# Tuning a minibinder against AsnC

The target was the regulatory protein AsnC from Mycobacteriales.

Target sequence: MTIKIDALDAALLAELAADPRAPILELAQRLGIARNTVQARMKRLESSGAVRGYPPDVDLQAVGFAVHAFLGIELDQNKMDAIVEALRAFPQVLEVHATTGRADLLVRIAARTQQDLLEIIQRVHAIPGVKHTETMLALATPIQYRCLPIVEHLTKSPPTP

Starting minibinder: SDEELDEFLKEIGENLTEEEIEELLEKIEKYRKKMFEALKMFFKTGSKKYVKEFTRLYDFVKKIVKKLEGQPVNYILNLGIIDKNQ

The two are predicted to dock like this:
């Protein structure tokens, strides 16, 4: 599903990212627009699915999940869906991508300890249909996942009424 | 081995030469190989002594990566491929 994000939408999202608890009136004042316009823009972004929610931004390292890894999985194609469903049951699995090339899946994992990580990998390796696994430790993360800079890139969008 | 790495890291300066960077990367590769062997032995045996060995080697790699902070180096350590049918 794709909707268009204009410069005002991007500015609103930037204000929310900087101050997630800002009241709608304060957002309107900062953006120089009517309160009802902010409400309408937020409703549009939410109802379209462009804004999926407002979860807390949890720093996994701060709460004890400092071991980061990526796991490449080669698998029997007829087992793809079952393997993905098995992976969904792992709370340590942050995301799974279906890829082309040597690996069929790329899995992002966060773990508490090296022991936790090794046990996760062993369990994944044992899933029926998994042929090979390849473990890539993330020794540093110079850029954390973020979406605001690309949303702000839309600042050249035409103004809306 | 821990003492040897710490002594080497103290000997090299704040501004790394190309030779020092290359030597640190070679040390990472040696540790990577040992980590992969420990991972394989853990899969084979289930013995937690290989988790302990893996963790010690990981800590050595992290020390080197911290020393390389700011250098154009790869922060992903690829351990190797494990085949289910072995």
């Amino acid at each position: 599903m794709t909707i268009k994000i204009d410069a005002l939408d991007a500015a609103l999202l930037a204000e929310l990212a900087a101050d997630p608890r800002a009241p709608i009136l304060e957002l309107a004042q900062r953006l120089g627009i009517a309160r009802n316009t902010v409400q309408a823009r937020m409703k549009r972004l939410e109802s379209s699915g462009a804004v999926r929610g407002y979860p807390p931004d949890v720093d996994l390292q701060a709460v004890g999940f400092a071991v980061h890894a990526f796991l490449g999985i080669e698998l029997d194609q007829n087992k793809m869906d079952a393997i993905v469903e098995a992976l969904r049951a792992f709370p340590q699995v942050l995301e799974v991508h279906a890829t082309t090339g040597r690996a069929d899946l790329l899995v992002r994992i966060a773990a508490r300890t090296q022991q936790d990580l090794l046990e996760i990998i062993q369990r994944v390796h044992a899933i029926p249909g998994v042929k090979h696994t390849e473990t890539m430790l993330a020794l540093a993360t110079p850029i954390q996942y973020r979406c605001l800079p690309i949303v702000e890139h839309l600042t050249k969008s035409p103004p809306t009424p | 081995s821990d003492e040897e790495l710490d002594e080497f890291l103290k000997e090299i300066g704040e501004n790394l030469t190309e030779e020092e960077i290359e030597e640190l990367l070679e040390k990472i590769e040696k540790y990577r190989k040992k980590m992969f062997e420990a991972l394989k032995m853990f899969f084979k045996t289930g013995s937690k002594k290989y988790v302990k060995e893996f963790t010690r080697l990981y800590d050595f790699v992290k020390k080197i990566v911290k020393k390389l902070e700011g250098q154009p180096v790869n922060y992903i350590l690829n351990l190797g491929i494990i085949d289910k049918n072995q």

Every structure, gain, loss and tie described here was a computational estimate, not a measurement.

## Round 1: F60K+K62M+I81P

The starting design was the first template for mutation. Its Phe60 made no lasting target contact, Lys62 hydrogen-bonded to the backbone of target Leu139, and Ile81 lay against target Arg102, His132 and Glu134.

The model suggested that F60K+K62M+I81P left affinity about where it was, so the template stayed. Lys60 also lacked a partner, Met62 rested on Leu139 without the hydrogen bond, and Pro81 kept only Glu134. Elsewhere, binder Lys84 gained a hydrogen bond to the backbone of target Val130, while binder Tyr75 left target Pro142. The lost contacts were apparently dispensable or offset.

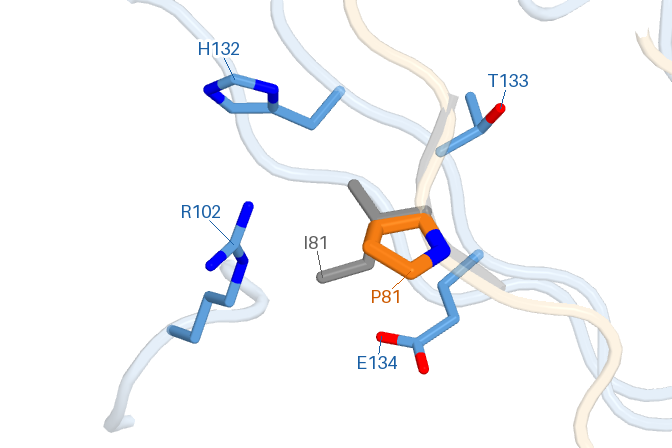
I81P is shown with the old side chain in gray, the new in orange, and target Arg102, His132, Thr133 and Glu134 in blue. Each close-up shows one of several predicted models, with close polar atoms joined by dashes; the text goes by what most predictions agree on, which may be fewer bonds.

## Round 2: I76V+L79F+I82K

These mutations all fell in the binder's strand. Ile76 touched target Phe70, Met136 and Ala138. Leu79 paired backbones with target Thr135 and leaned on it and Leu137, while Ile82 paired with target Thr133 and touched His125.

What was modeled here was I76V+L79F+I82K, and it appeared to impair binding severely. The variant could not be placed reliably and was dropped. Lost packing, crowding or the new charge could each have disturbed the paired strands.

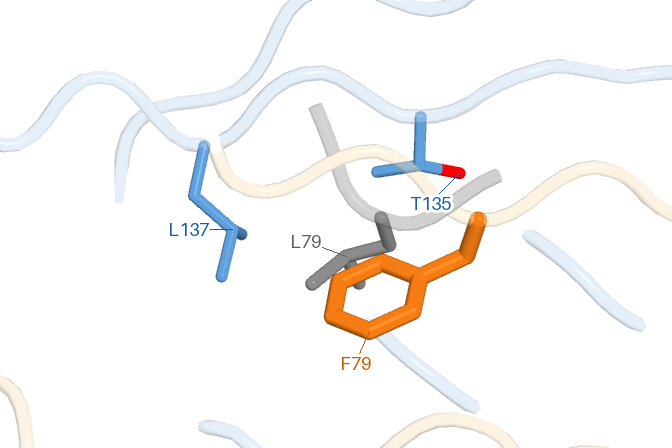
L79F is shown beside target Thr135 and Leu137.

## Round 3: F42K+L77I+I82S

Phe42, in the binder's second helix, sat against target Leu118 and Gln122. In the strand, Leu77 paired backbones with target Leu137 and nestled against it and Leu139, while Ile82 met target His125 and Thr133.

What F42K+L77I+I82S did to predicted binding was weaken it greatly, and the template stood. No dependable complex emerged. A lysine facing the target's leucine was one plausible cause, but the strand changes could have mattered just as much.

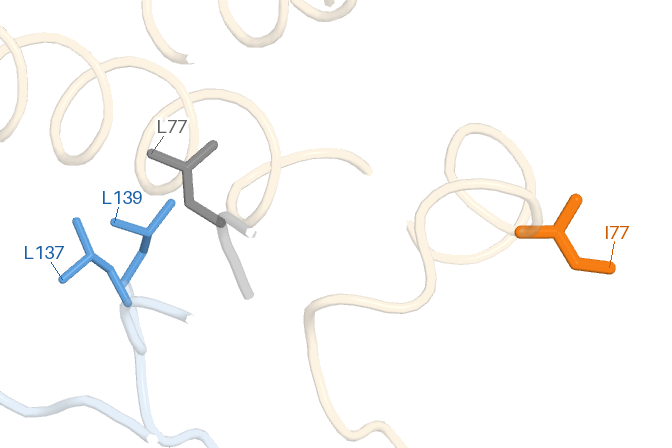
L77I is shown with target Leu137 and Leu139, with the variant laid onto the template's pose.

## Round 4: K62R

Next came Lys62 alone, the residue in the binder's third helix that hydrogen-bonded to the backbone of target Leu139.

With K62R, the binder was expected to bind about as tightly, and the mutation was not kept. Arg62 merely grazed Leu139. Together with the earlier methionine, this suggested that the lysine's hydrogen bond contributed little.

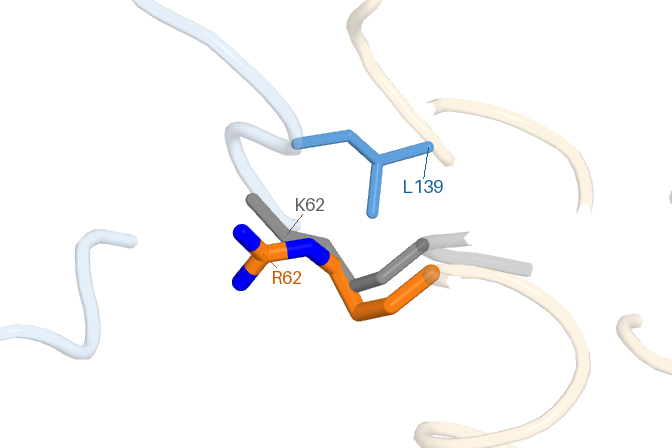
K62R is shown next to target Leu139.

## Round 5: F42L+V51L+I82A

Binder Phe42 and Val51 shared target Leu118, with Phe42 also reaching Gln122, and Val51, from the third helix, reaching Gln115. Binder Ile82 lay on target His125 and paired with Thr133.

Carrying F42L+V51L+I82A, the binder was predicted to bind far worse than the template, which was retained. The model settled on no clear arrangement. Every replacement was nonpolar, so size and shape probably mattered, though no single mutation could be blamed.

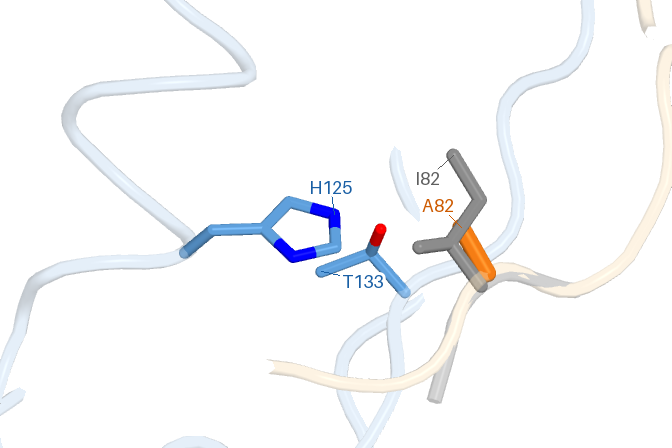
I82A is shown with target His125 and Thr133.

## Round 6: D83Y

Asp83, at the end of the binder's strand, rested against target His132.

So, the D83Y variant versus the template: the variant was predicted to bind much more weakly, and was set aside. There was no trustworthy structure to inspect. A small, negatively charged side chain may have suited the neighboring histidine in a way that a bulky aromatic ring could not.

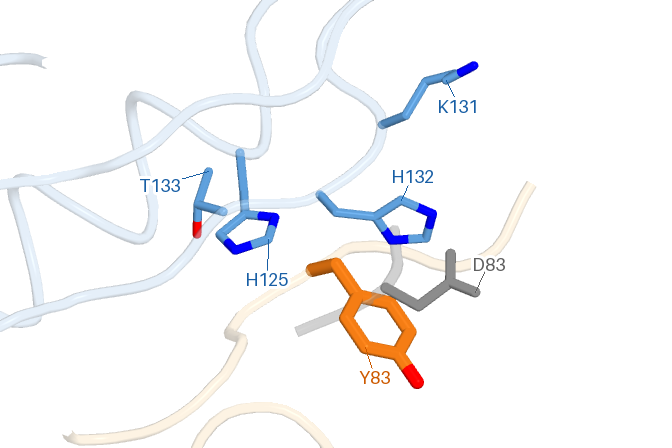
D83Y is shown among target His125, Lys131, His132 and Thr133.

## Round 7: F43L

Back on the binder's second helix, Phe43 pressed against Ile121, Gln122 and His125 of a target helix.

The model suggested that F43L left affinity higher than before, and this variant became the template. Leu43 kept the same partners, while binder Leu39 shifted from target Leu118 to Ile121. The likely reason was fit: a smaller, more flexible hydrophobic side chain may have let the helices settle together.

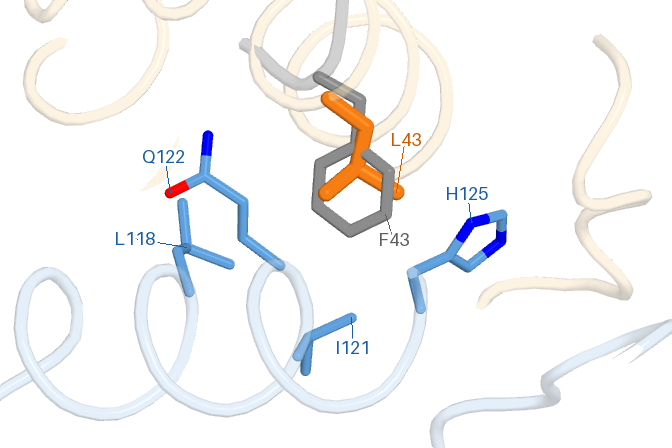
F43L is shown against target Leu118, Ile121, Gln122 and His125.

## Round 8: V51D+Y75S+I82V

Binder Val51 touched target Gln115 and Leu118. Tyr75, in the loop before the binder's strand, paired backbones with target Leu139 and covered Ala140 and Pro142. Binder Ile82 still met target His125 and Thr133.

The case modeled here was V51D+Y75S+I82V, and it appeared to damage binding badly. It yielded no credible complex and went no further. A charge beside target Leu118 or the missing tyrosine ring could have been responsible. Ile82 had again been replaced in an unfavorable variant, but always alongside other mutations.

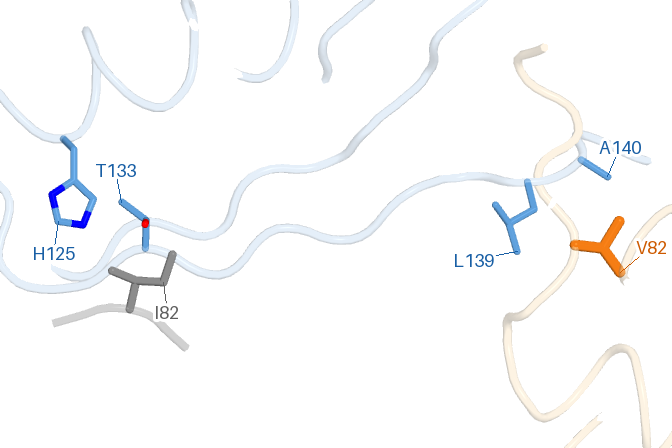
I82V is shown with target His125, Thr133, Leu139 and Ala140, with the variant superimposed on the template's pose.

## Round 9: F54K+V65Y+K84Y

On the binder's third helix, Phe54 contacted target Gln114 and Leu118, and Val65 contacted target Leu139. In the tail, binder Lys84 lay along target His125 and Lys131, and hydrogen-bonded to the backbones of Ile127 and Lys131.

What F54K+V65Y+K84Y did to computed binding was weaken it sharply, so the template remained. The bound position was uncertain. Burying a charge, crowding a valine's space and removing the lysine's long reach were all possible costs.

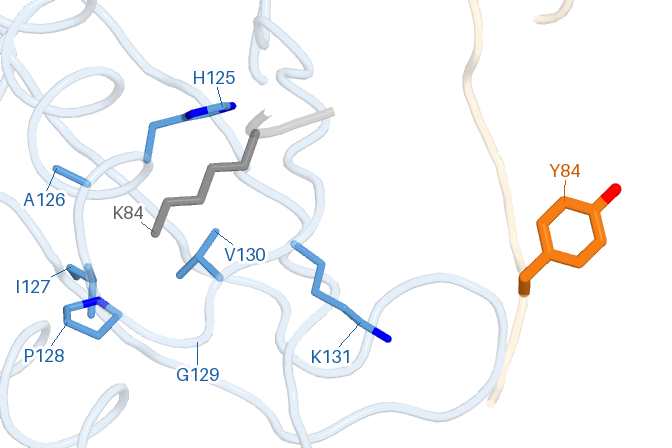
K84Y is shown along target His125 through Lys131, with the variant placed in the template's pose.

## Round 10: Q86E

Gln86, the binder's C-terminal residue, had no persistent partner on the target.

With Q86E, the binder was expected to hold on about as tightly, and the template was unchanged. Glu86 stayed unengaged too, probably explaining why its charge was tolerated. Binder Tyr75 added contact with target Leu139, and binder Lys84 hydrogen-bonded to the backbone of target His125, without evident benefit.

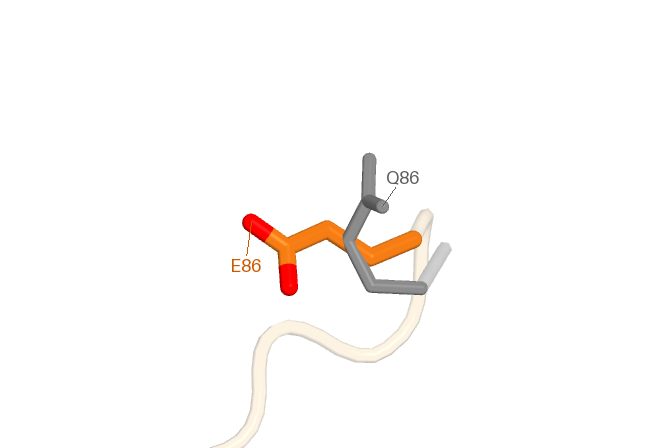
Q86E is shown with no target residue near enough to draw.

## Round 11: L77N

This round returned to binder Leu77, whose backbone paired with target Leu137 and whose side chain lay against Leu137 and Leu139.

Carrying L77N, the binder was predicted to bind far worse than the template, and the mutation was discarded. No reliable placement was found. Asparagine, close to leucine in size but polar, was presumably a poor partner for the target's leucines. The strand seemed to need hydrophobic contact as well as backbone pairing.

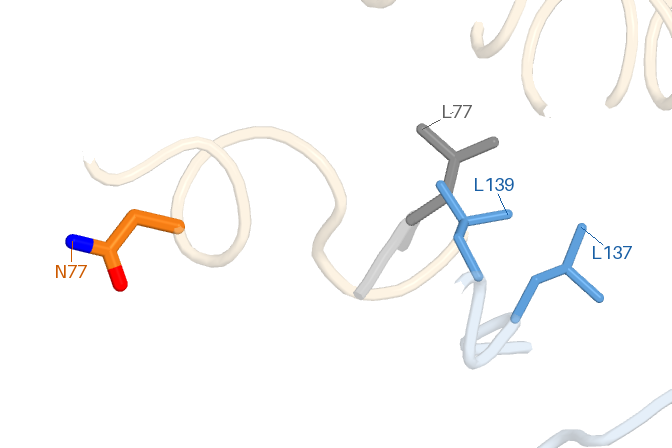
L77N is shown beside target Leu137 and Leu139, with the variant overlaid on the template's pose.

## Round 12: K48Q

Lys48, early in the binder's third helix, only brushed target Gln115.

So, K48Q versus the template: they were predicted to bind about the same, and the lysine stayed. Gln48 did form a hydrogen bond to Gln115, and binder Lys62 regained its bond to the backbone of target Leu139. Such bonds may have done little more than replace bonds to water.

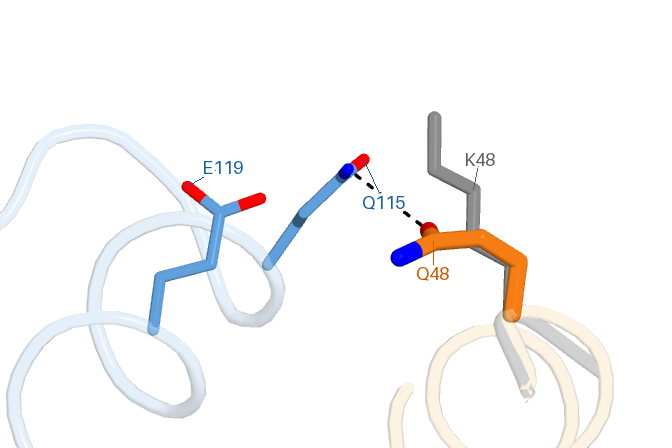
K48Q is shown near target Gln115 and Glu119.

## Round 13: D2E

Asp2 sat in the binder's first helix, with no sustained contact with the target.

The model suggested that D2E left affinity essentially where it was, and it was not adopted. Glu2 found no partner either, though binder Lys84 again picked up the backbone of target His125. Keeping the same charge outside the interface presumably changed little.

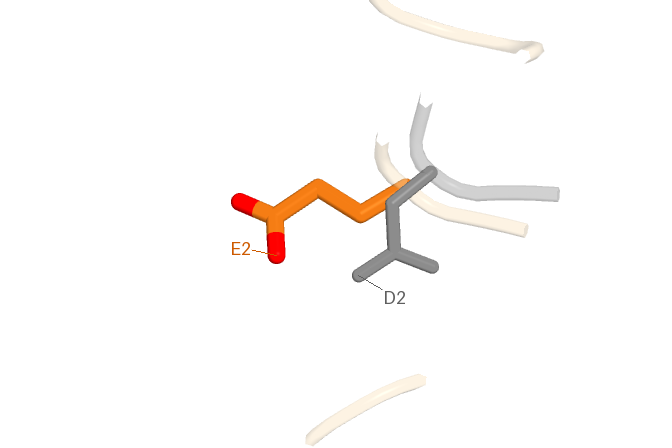
D2E is shown with no target residue within drawing range.

## Round 14: L39I

Leu39, on the binder's second helix, leaned on target Ile121.

What was modeled this time was L39I, and it appeared to leave binding largely unaffected, so the leucine stayed. Ile39 touched target Leu118 instead, while binder Lys62 and Lys84 gained hydrogen bonds to the backbones of target Leu139 and His125, respectively. One hydrophobic contact had apparently stood in for another.

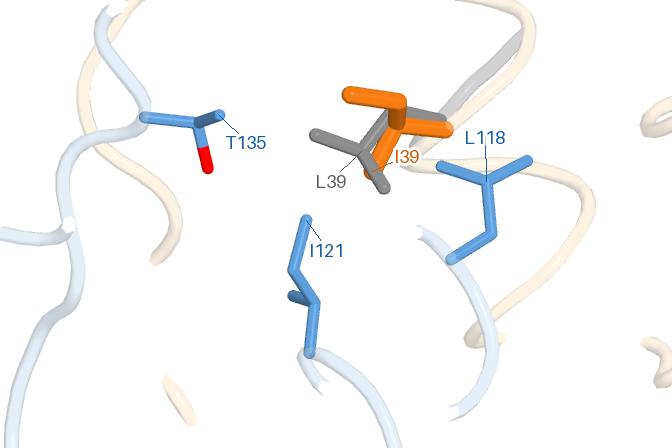
L39I is shown with target Leu118, Ile121 and Thr135.

## Round 15: M35L+T55S+Q71Y

Met35, in the binder's second helix, skimmed target Leu137, and Thr55, in its third, just reached target Gln114. Binder Gln71 sat in a loop without a regular target partner.

What M35L+T55S+Q71Y did to predicted binding was strengthen it, and all three mutations entered the template. Leu35 still only skimmed Leu137 and Tyr71 stayed unengaged, but Ser55 now sat against Gln114. Binder Asp59 gained a hydrogen bond to that same glutamine, binder Tyr58 reached target Val67, and binder Lys62 bonded to the backbone of target Leu139. The smaller serine may have let the helix approach more closely, although no variant tested it alone.

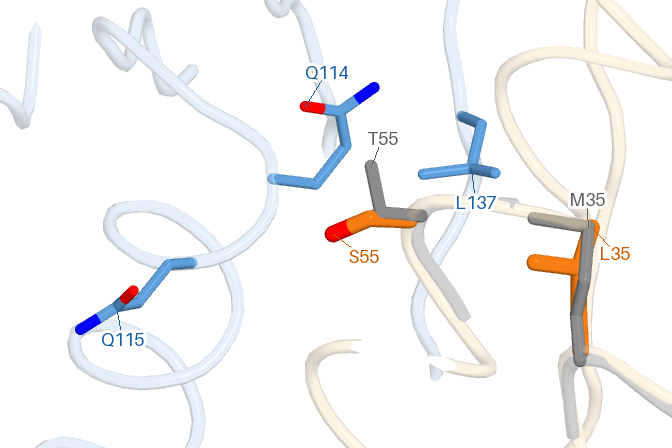
T55S and M35L are shown with target Gln114, Gln115 and Leu137.

## Round 16: K48Q+D59N+I81P

In this template, Lys48 had no stable target contact, Asp59 hydrogen-bonded to target Gln114, and Ile81 lay across target Arg102, His132 and Glu134.

With K48Q+D59N+I81P, the binder was expected to bind about as tightly, and the template held. Gln48 and Asn59 only brushed target Gln115 and Gln114, respectively, and Pro81 again retained just Glu134. Neither Asp59's hydrogen bond nor Ile81's wider reach seemed essential.

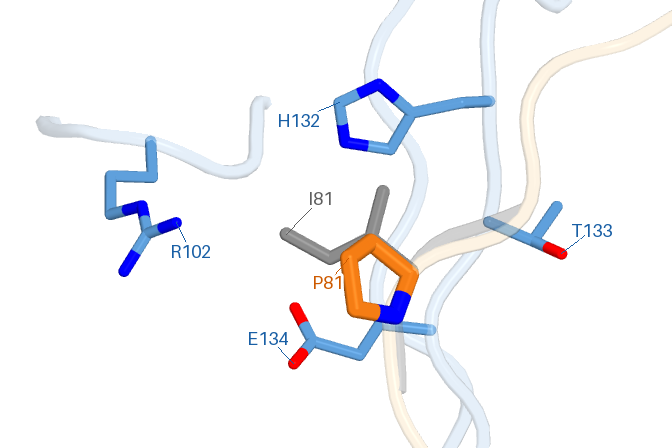
I81P is shown beside target Arg102, His132, Thr133 and Glu134.

## The resulting design: M35L+F43L+T55S+Q71Y

The best design overall came from round 15 and included F43L from round 7. It was predicted to bind far better than the starting design, with a confidently modeled interface.

Final sequence: SDEELDEFLKEIGENLTEEEIEELLEKIEKYRKKLFEALKMFLKTGSKKYVKEFSRLYDFVKKIVKKLEGYPVNYILNLGIIDKNQ

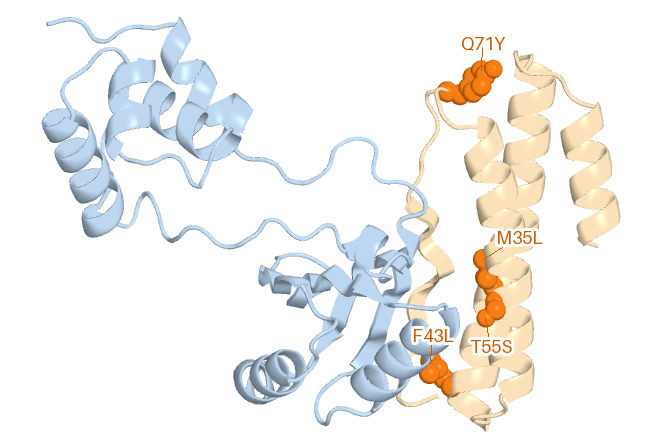
The whole final complex is shown with the target in pale blue, the binder in pale orange, and the side chains changed by M35L+F43L+T55S+Q71Y as orange spheres.

So what did this target want? The predictions favored a binder whose backbone, at positions 75, 77, 79, 82 and 84, paired along the target from Lys131 to Leu139. Within that stretch, single mutations gave the clearest evidence for hydrophobic Leu77 against target Leu137 and Leu139, and small, acidic Asp83 beside target His132. Keeping aromatic Tyr75, aliphatic Ile76, Leu79 and Ile82, and the long Lys84 also looked prudent, though these binder residues were changed only in combinations.

On the binder's helices, the predictions favored a nonpolar face over target Leu118 and Ile121: leucine or isoleucine at 39, leucine over phenylalanine at 43, and probably the original Phe42, Val51 and Phe54. A small serine at 55, facing target Gln114, was favored as part of a set with Leu35 and Tyr71.

The predictions argued against a polar residue at 77, a bulky ring at 83 and, less certainly, charges at 42, 51 or 54. Positions 2, 48, 59, 60, 62, 81 and 86 tolerated the replacements tried, and an extra hydrogen bond was no guarantee of better predicted binding.